The starting design was an antibody Fv, a heavy and a light variable domain, with no convincing predicted position on its target, a PIN domain-containing protein from the DPANN group. All structures and binding effects here were computed, not measured. Residues are numbered sequentially along each chain.

The target sequence: MYFFDTYAIIELMKKNPNYERFGDFKIVTSVMNIGELYNIILREKGKAEADNWFGNFNFELVEISPEVMIKSVYFRYLNKNKNISSTDSVGYTLALKHNLKFLTVDKQFEKMSNVEFVK

The starting design: VH: EVKLEESGGGLVQPGGSMKLSCAASGFNFGIYWMDWVRQSPEKGLEWVAEIDHVLNGSAIHYAESVKGRFTVSRDDSKSSVYLQMNSLRAEDTGIYYCSGPRNRYWGQGTLVTVSA VL: QVVLTQSPGIMSASPGEKVTITCSASSSVDYMYWFQQKPGTSPKLWIYSTSYLASGVPARFRGSGSGTSYSLTISRMEAEDAATYYCQQKSPSSRTFGGGTKLEIK

The predicted pose of the binder on its target:
Amino acid sequence: MYFFDTYAIIELMKKNPNYERFGDFKIVTSVMNIGELYNIILREKGKAEADNWFGNFNFELVEISPEVMIKSVYFRYLNKNKNISSTDSVGYTLALKHNLKFLTVDKQFEKMSNVEFVK
Amino acid sequence: EVKLEESGGGLVQPGGSMKLSCAASGFNFGIYWMDWVRQSPEKGLEWVAEIDHVLNGSAIHYAESVKGRFTVSRDDSKSSVYLQMNSLRAEDTGIYYCSGPRNRYWGQGTLVTVSA
Amino acid sequence: QVVLTQSPGIMSASPGEKVTITCSASSSVDYMYWFQQKPGTSPKLWIYSTSYLASGVPARFRGSGSGTSYSLTISRMEAEDAATYYCQQKSPSSRTFGGGTKLEIK
């Protein structure tokens, strides 16, 4: 079972062969990833297409509690020498909390525990 | 539960036309490509056409045997895929399935018979 | 376009026997997909991306191969495995199926 980061979802949508096997899983993610995904589609395709496309999309969302937020901030603090976004820090924290592997295209996570790095 | 249901098959004369429909439910239809695959005793399974989602440019691909005669389309608001078949030939006879996502799910098929 | 040749076209196996079905591609492909079909039913995805079993597929099934040579193996034939098996390749612009292998129980 996987927590999908935003770009993992995009690679699945682009039919990246390295992501084909992940299409058999529910797309588990967070509202922060939803916001990023919508923004990317909005910028590339415009509002009408983003709304139409997104209206047919059914994600399984995990909740971002204050505890998750605090832990993600501390994780980012411990890794301040890296360029890790808030969205990825929250996603990684959620993956750990829910015993999911963090599925990501970001090489910065490759050697971290509980990560499925696929480019 | 994922469901795919084909309809629109029947008997048609050579040179005729027919439109097949596939209604989908139970998955994120708008982020997956959909396929039409047909089956006959003579040829077994034969891929016919693919239609992708809008973020991949709504890319459409056809088997060589149907290019110029068949047109695939989709309506995301109805979670539906269509196959317009023109200039039908006897060799187009078979059971037509819609399939997706990633060929994980198949409908029950709809029979198309092209016979004089 | 890539032509897939399955061998054999028809075969029989006794319960417990090891079964191997081959799929040869006319040019190199990156992955092979396998479908099982029983009479009167729609095809089912059986093996994807060469070696991964689809959900619900018994562990006695195995997919392997690379380049132009791929196979589906059943370590111990069961009566329920009697079916027709099709290989498929997925290139960027086309999909092609093999001609199928009808596997019968003796």
């Amino acid at each position: 079972m996987y927590f999908f980061d935003t770009y993992a979802i995009i690679e699945l949508m682009k039919k990246n062969p390295n992501y084909e096997r992940f299409g058999d899983f529910k797309i588990v993610t967070s509202v922060m990833n939803i916001g990023e995904l919508y923004n990317i589609i909005l910028r590339e395709k415009g509002k009408a297409e983003a709304d139409n496309w997104f209206g047919n999309f059914n994600f399984e969302l995990v909740e971002i509690s204050p505890e998750v937020m605090i832990k993600s901030v501390y994780f980012r603090y411990l890794n301040k020498n890296k360029n890790i976004s808030s969205t990825d820090s929250v996603g990684y924290t959620l993956a750990l909390k829910h015993n999911l592997k963090f599925l990501t295209v970001d090489k910065q996570f490759e050697k971290m525990s509980n990560v499925e790095f696929v480019k | 539960e994922v469901k795919l249901e084909e309809s629109g098959g029947g008997l048609v004369q050579p040179g005729g036309s027919m439109k097949l429909s596939c209604a989908a439910s139970g998955f994120n239809f708008g982020i997956y490509w959909m396929d039409w695959v047909r089956q006959s005793p003579e040829k077994g399974l034969e891929w016919v056409a693919e239609i992708d989602h809008v973020l991949n440019g709504s890319a459409i691909h056809y088997a060589e045997s149907v290019k110029g005669r068949f047109t695939v389309s989709r309506d995301d608001s109805k979670s539906s895929v269509y196959l317009q078949m023109n200039s039908l030939r006897a060799e187009d006879t078979g059971i037509y399935y819609c399939s997706g996502p990633r060929n994980r799910y198949w409908g029950q098929g709809t029979l198309v018979t092209v016979s004089a | 376009q890539v032509v897939l040749t399955q061998s054999p076209g028809i075969m029989s196996a006794s319960p417990g026997e090891k079964v191997t079905i081959t799929c040869s591609a006319s040019s190199s492909v990156d992955y092979m997909y396998w479908f099982q079909q029983k009479p009167g039913t729609s095809p089912k995805l059986w093996i994807y991306s060469t070696s991964y079993l689809a959900s619900g597929v018994p562990a006695r099934f195995r997919g392997s191969g690379s380049g132009t040579s791929y196979s589906l193996t059943i370590s111990r034939m069961e009566a329920e495995d009697a079916a027709t098996y099709y290989c498929q390749q997925k290139s960027p612009s086309s999909r092609t199926f093999g001609g199928g292998t009808k596997l019968e129980i003796k």

The first step was heavy His53→Asn in CDR-H2, where no contacts could yet be assigned. The predicted outcome for engagement of the target was an improvement, and the mutation was kept. Asn53 lay against target Met13 and hydrogen-bonded to its backbone, suggesting that a compact amide helped anchor the loop.

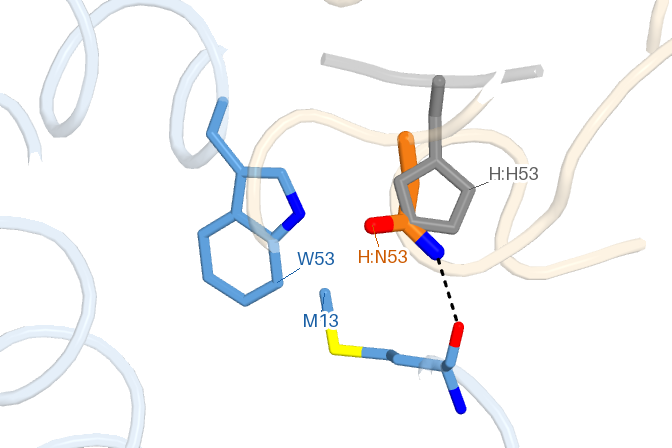
Heavy His53→Asn near target Met13 and Trp53, with the old side chain gray, the new one orange and target residues blue. Throughout, dashed lines are the polar contacts of just the one model drawn; the discussion ignores those that don't recur across predictions.

Next door, heavy Val54→Phe replaced a residue nestled against target Ile41, Glu49 and Trp53. This variant's predicted engagement faded, and valine stayed. The model could no longer place the antibody reliably, perhaps because the ring was too large for a space that suited valine.

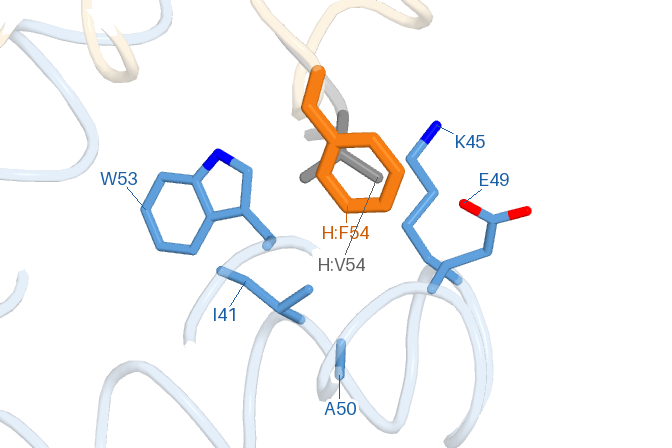
Heavy Val54→Phe with target Ile41, Lys45, Glu49, Ala50 and Trp53.

Then came heavy Ile31→Val/Gly57→Asp. Ile31, in CDR-H1, touched target Met13, Ile27 and Trp53, while Gly57, in CDR-H2, grazed target Lys45. With both in place, predicted binding was stronger than for the best design so far, and both were carried forward. Val31 kept those hydrophobic partners and added target Phe59, Asp57 formed a salt bridge with Lys45, and heavy framework Ser77 gained hydrogen bonds to target Asn52. Either mutation could have been responsible.

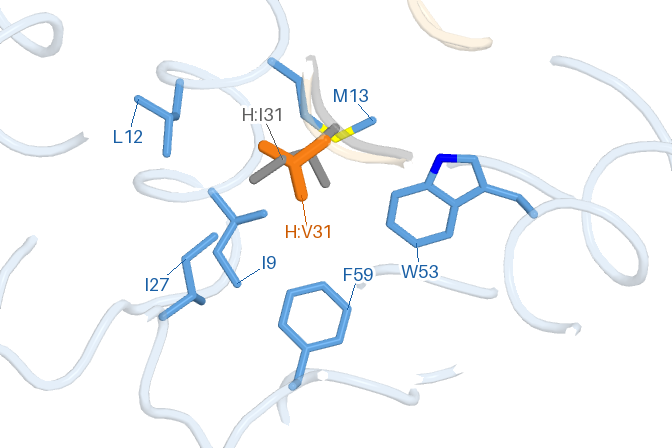
Heavy Ile31→Val among target Met13, Ile27, Trp53 and Phe59.

The next step combined heavy Asn28→Ser/Val31→Ile/Arg102→Phe. Asn28 touched target Ile27 and Phe59 and bonded to the backbone of target Asn58, Val31 sat in its hydrophobic patch, and Arg102, in CDR-H3, formed a salt bridge with target Glu20. The variant was predicted to preserve affinity and was not adopted. Ser28 lost Ile27, Ile31 added target Ile9, and Phe102 traded the salt bridge for packing against target Leu12, Glu20 and Gly23. Gains and losses may have cancelled.

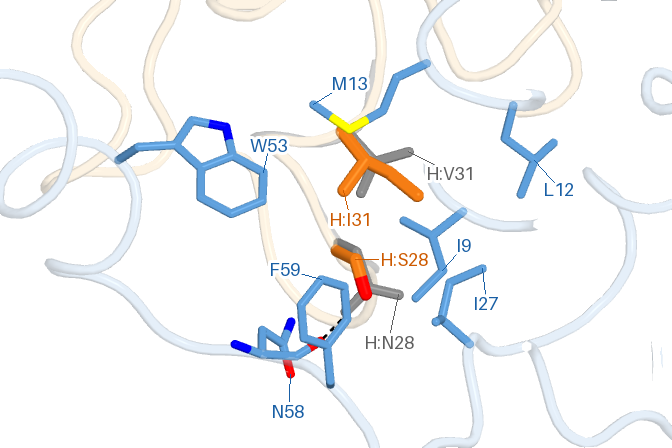
Heavy Val31→Ile/Asn28→Ser with target Ile9, Met13, Ile27, Asn58 and Phe59.

Heavy Asn103→Gly/light Tyr52→Arg changed a CDR-H3 and a CDR-L2 residue, neither in lasting contact with the target. This form was predicted to perform better than the best design so far and took its place. The contacts did not explain why: Gly103 touched nothing on the target, light Arg52 approached the like charge of target Arg21, and heavy Val31 lost target Trp53.

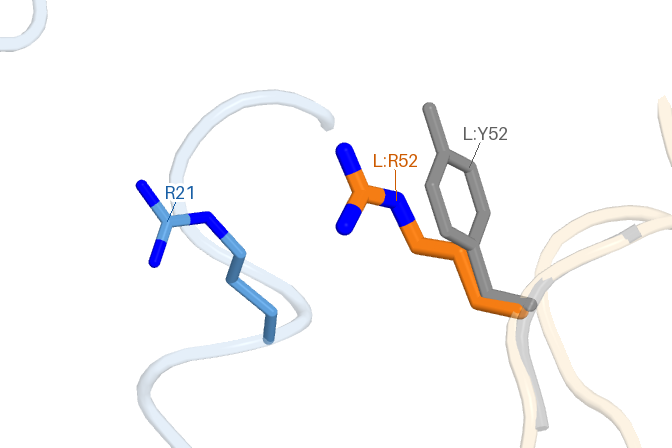
Light Tyr52→Arg beside target Arg21.

Heavy Phe29→Gly removed a CDR-H1 ring that made no consistent target contact. The predicted outcome was a large loss, and the mutation was dropped. The antibody no longer had a dependable pose. A phenylalanine here commonly packs into the antibody's own core, so glycine probably left the loop unsupported.

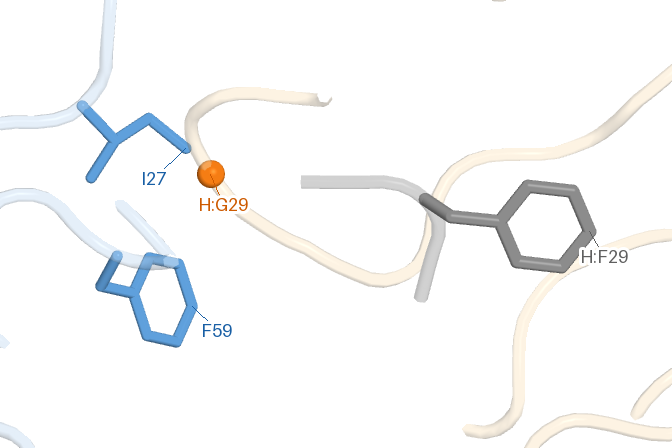
Heavy Phe29→Gly, laid onto the earlier design's pose, with target Ile27 and Phe59.

Heavy Phe29→Tyr added a hydroxyl to that same ring. Predicted engagement faded, though less than with glycine, and phenylalanine remained. Tyr29 did not engage the target either. Both results fit a buried position that needs bulk and accommodates a polar group poorly.

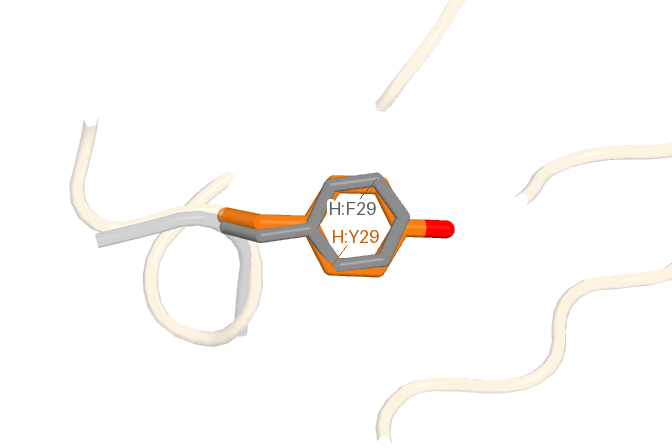
Heavy Phe29→Tyr, with no target residue close enough to be drawn.

Heavy Arg102→Phe then returned on its own. By now Arg102 rested on target Glu20 without a salt bridge. With phenylalanine in place, modelled binding was stronger, and this became the best design so far. The ring covered target Leu12, Glu20 and Gly23, probably burying more nonpolar surface. Its earlier companions may have masked the benefit, although the surrounding design had also changed.

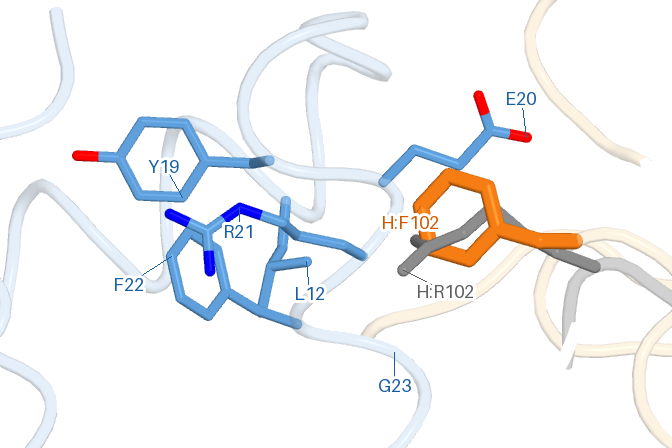
Heavy Arg102→Phe near target Leu12, Glu20 and Gly23.

Heavy Tyr32→Phe took the hydroxyl off a CDR-H1 residue that brushed target Leu12, Gly23 and Ile27. The variant was predicted to lower affinity and was set aside. Phe32 settled against Ile27, and heavy Val31 regained target Trp53, so the contacts offered no clear reason for the loss.

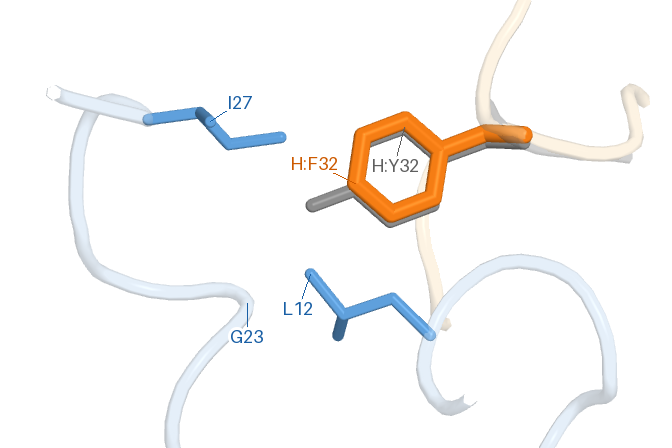
Heavy Tyr32→Phe with target Leu12, Gly23 and Ile27.

Heavy Phe27→His altered a CDR-H1 residue whose backbone hydrogen-bonded to target Asn58. In the prediction, this form performed far worse than the best design so far and was discarded. His27 only skimmed Asn58, and neighboring heavy Asn28 lost its own bond to that residue's backbone. The smaller, more polar ring probably let the loop shift.

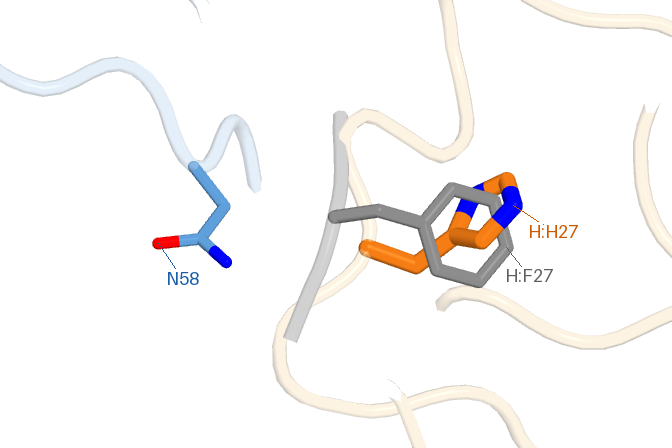
Heavy Phe27→His beside target Asn58.

Heavy Ser58→Tyr/Pro101→Val changed a CDR-H2 and a CDR-H3 position, both without stable target contacts. The computed outcome was an improvement, and the pair was kept. Tyr58 lightly touched target Asn52 and Trp53, while Val101 took over target Gly23 from heavy Phe102. Heavy Val31 recovered Trp53, and heavy Val54 left target Glu49. Better packing may have helped, but neither mutation was tested alone.

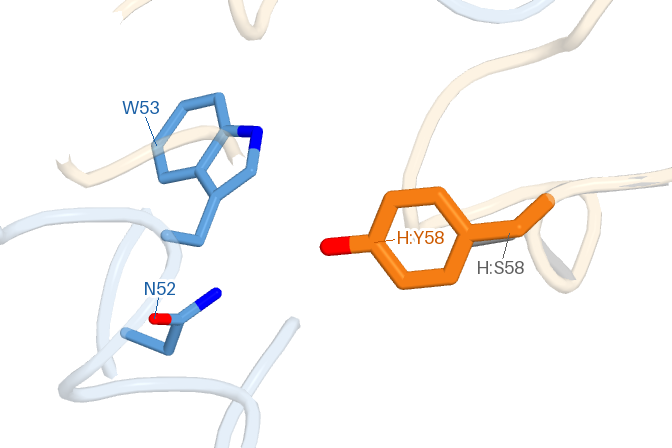
Heavy Ser58→Tyr near target Asn52 and Trp53.

In light Asp30→Lys/Arg95→Gln, the CDR-L1 aspartate had no regular target partner, and the CDR-L3 arginine sat near the like charge of target Lys15. Predicted engagement remained steady, so the best design so far stood. Neither new residue held a target contact, and relieving the apparent repulsion brought no net gain in this pairing.

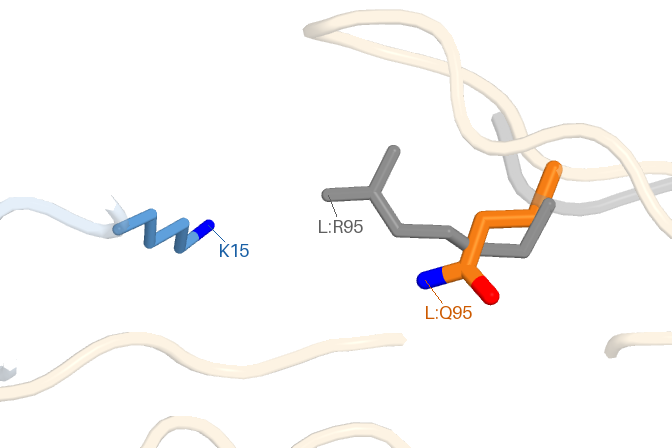
Light Arg95→Gln near target Lys15.

Light Lys90→Arg replaced a CDR-L3 residue that had no settled target contact. With arginine in place, predicted binding was about the same, and lysine was retained. Arg90 formed a salt bridge with target Glu20, but heavy Glu50 lost its bridge to target Lys15 and heavy Val31 lost target Phe59. The losses plausibly offset the gain.

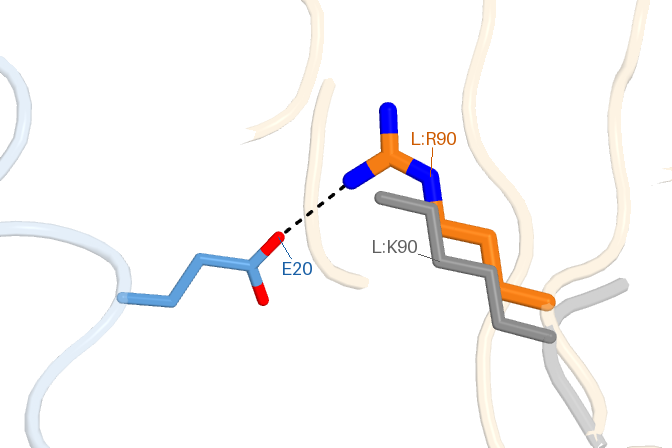
Light Lys90→Arg beside target Glu20.

Heavy Asn28→Ala/heavy Asp52→Ala/light Arg95→Gln changed three polar residues. Asn28 touched target Ile27 and Phe59 and hydrogen-bonded to target Asn58, Asp52 in CDR-H2 formed a salt bridge with target Lys15, and Arg95 lay near that lysine. The variant was predicted to enhance affinity, and all three were kept. Ala28 retained only Phe59, while Ala52 and Gln95 had no firm target partners. However, heavy Val31 gained target Leu12, heavy Tyr32 settled on Ile27, and heavy Trp33 bonded to the backbone of target Met13. Smaller side chains may have let the loops seat more closely, though no single mutation could be credited.

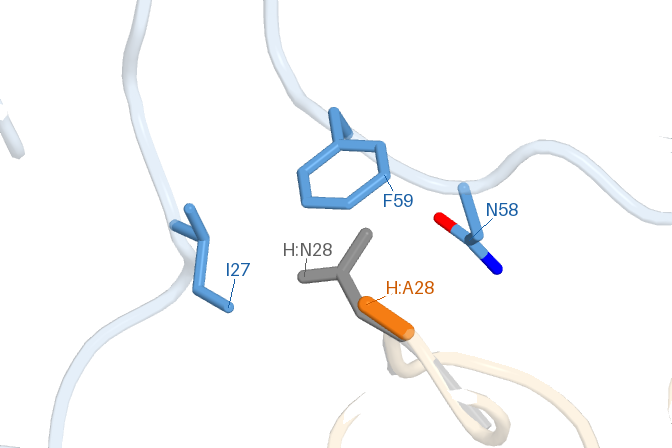
Heavy Asn28→Ala with target Ile27, Asn58 and Phe59.

That variant was the best overall, with a confidently modelled interface and far better predicted binding than the start.

The final design: VH: EVKLEESGGGLVQPGGSMKLSCAASGFAFGVYWMDWVRQSPEKGLEWVAEIANVLNDYAIHYAESVKGRFTVSRDDSKSSVYLQMNSLRAEDTGIYYCSGVFGRYWGQGTLVTVSA VL: QVVLTQSPGIMSASPGEKVTITCSASSSVDYMYWFQQKPGTSPKLWIYSTSRLASGVPARFRGSGSGTSYSLTISRMEAEDAATYYCQQKSPSSQTFGGGTKLEIK

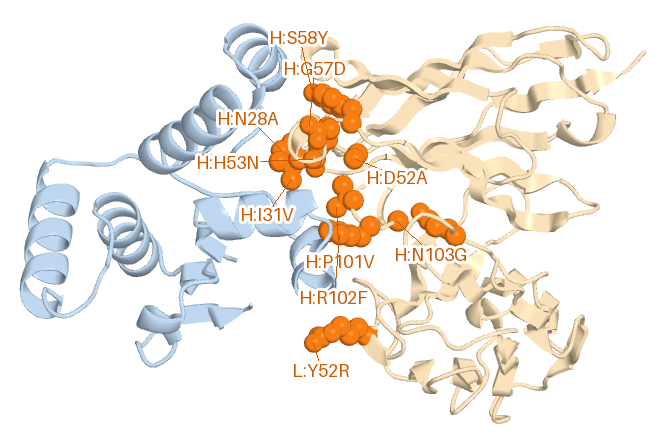
The final complex, with the target pale blue, the binder pale orange and side chains that differ from the start as orange spheres.

So what did this target want? The predictions favored compact hydrophobic side chains on its nonpolar patch: heavy Val31 against target Leu12, Met13, Ile27, Trp53 and Phe59, with heavy Val54 and Leu55 reaching target Ile41. They favored hydrogen-bond donors at the backbone of target Met13, supplied by heavy Trp33, Asn53 and Asn56, and an aromatic ring at heavy 102 over target Leu12 and Glu20.

Around that core, the favored design paired heavy Glu50 with target Lys15, heavy Asp57 with target Lys45, and heavy Arg104 with target Asp24, while light Tyr33 and Ser49 hydrogen-bonded to target Glu20. An added salt bridge did not guarantee a gain, however. The predictions argued against a bulky ring at heavy 54, against removing the hydroxyl of heavy Tyr32, and most strongly against disturbing heavy Phe27 and Phe29, which probably held CDR-H1 in shape.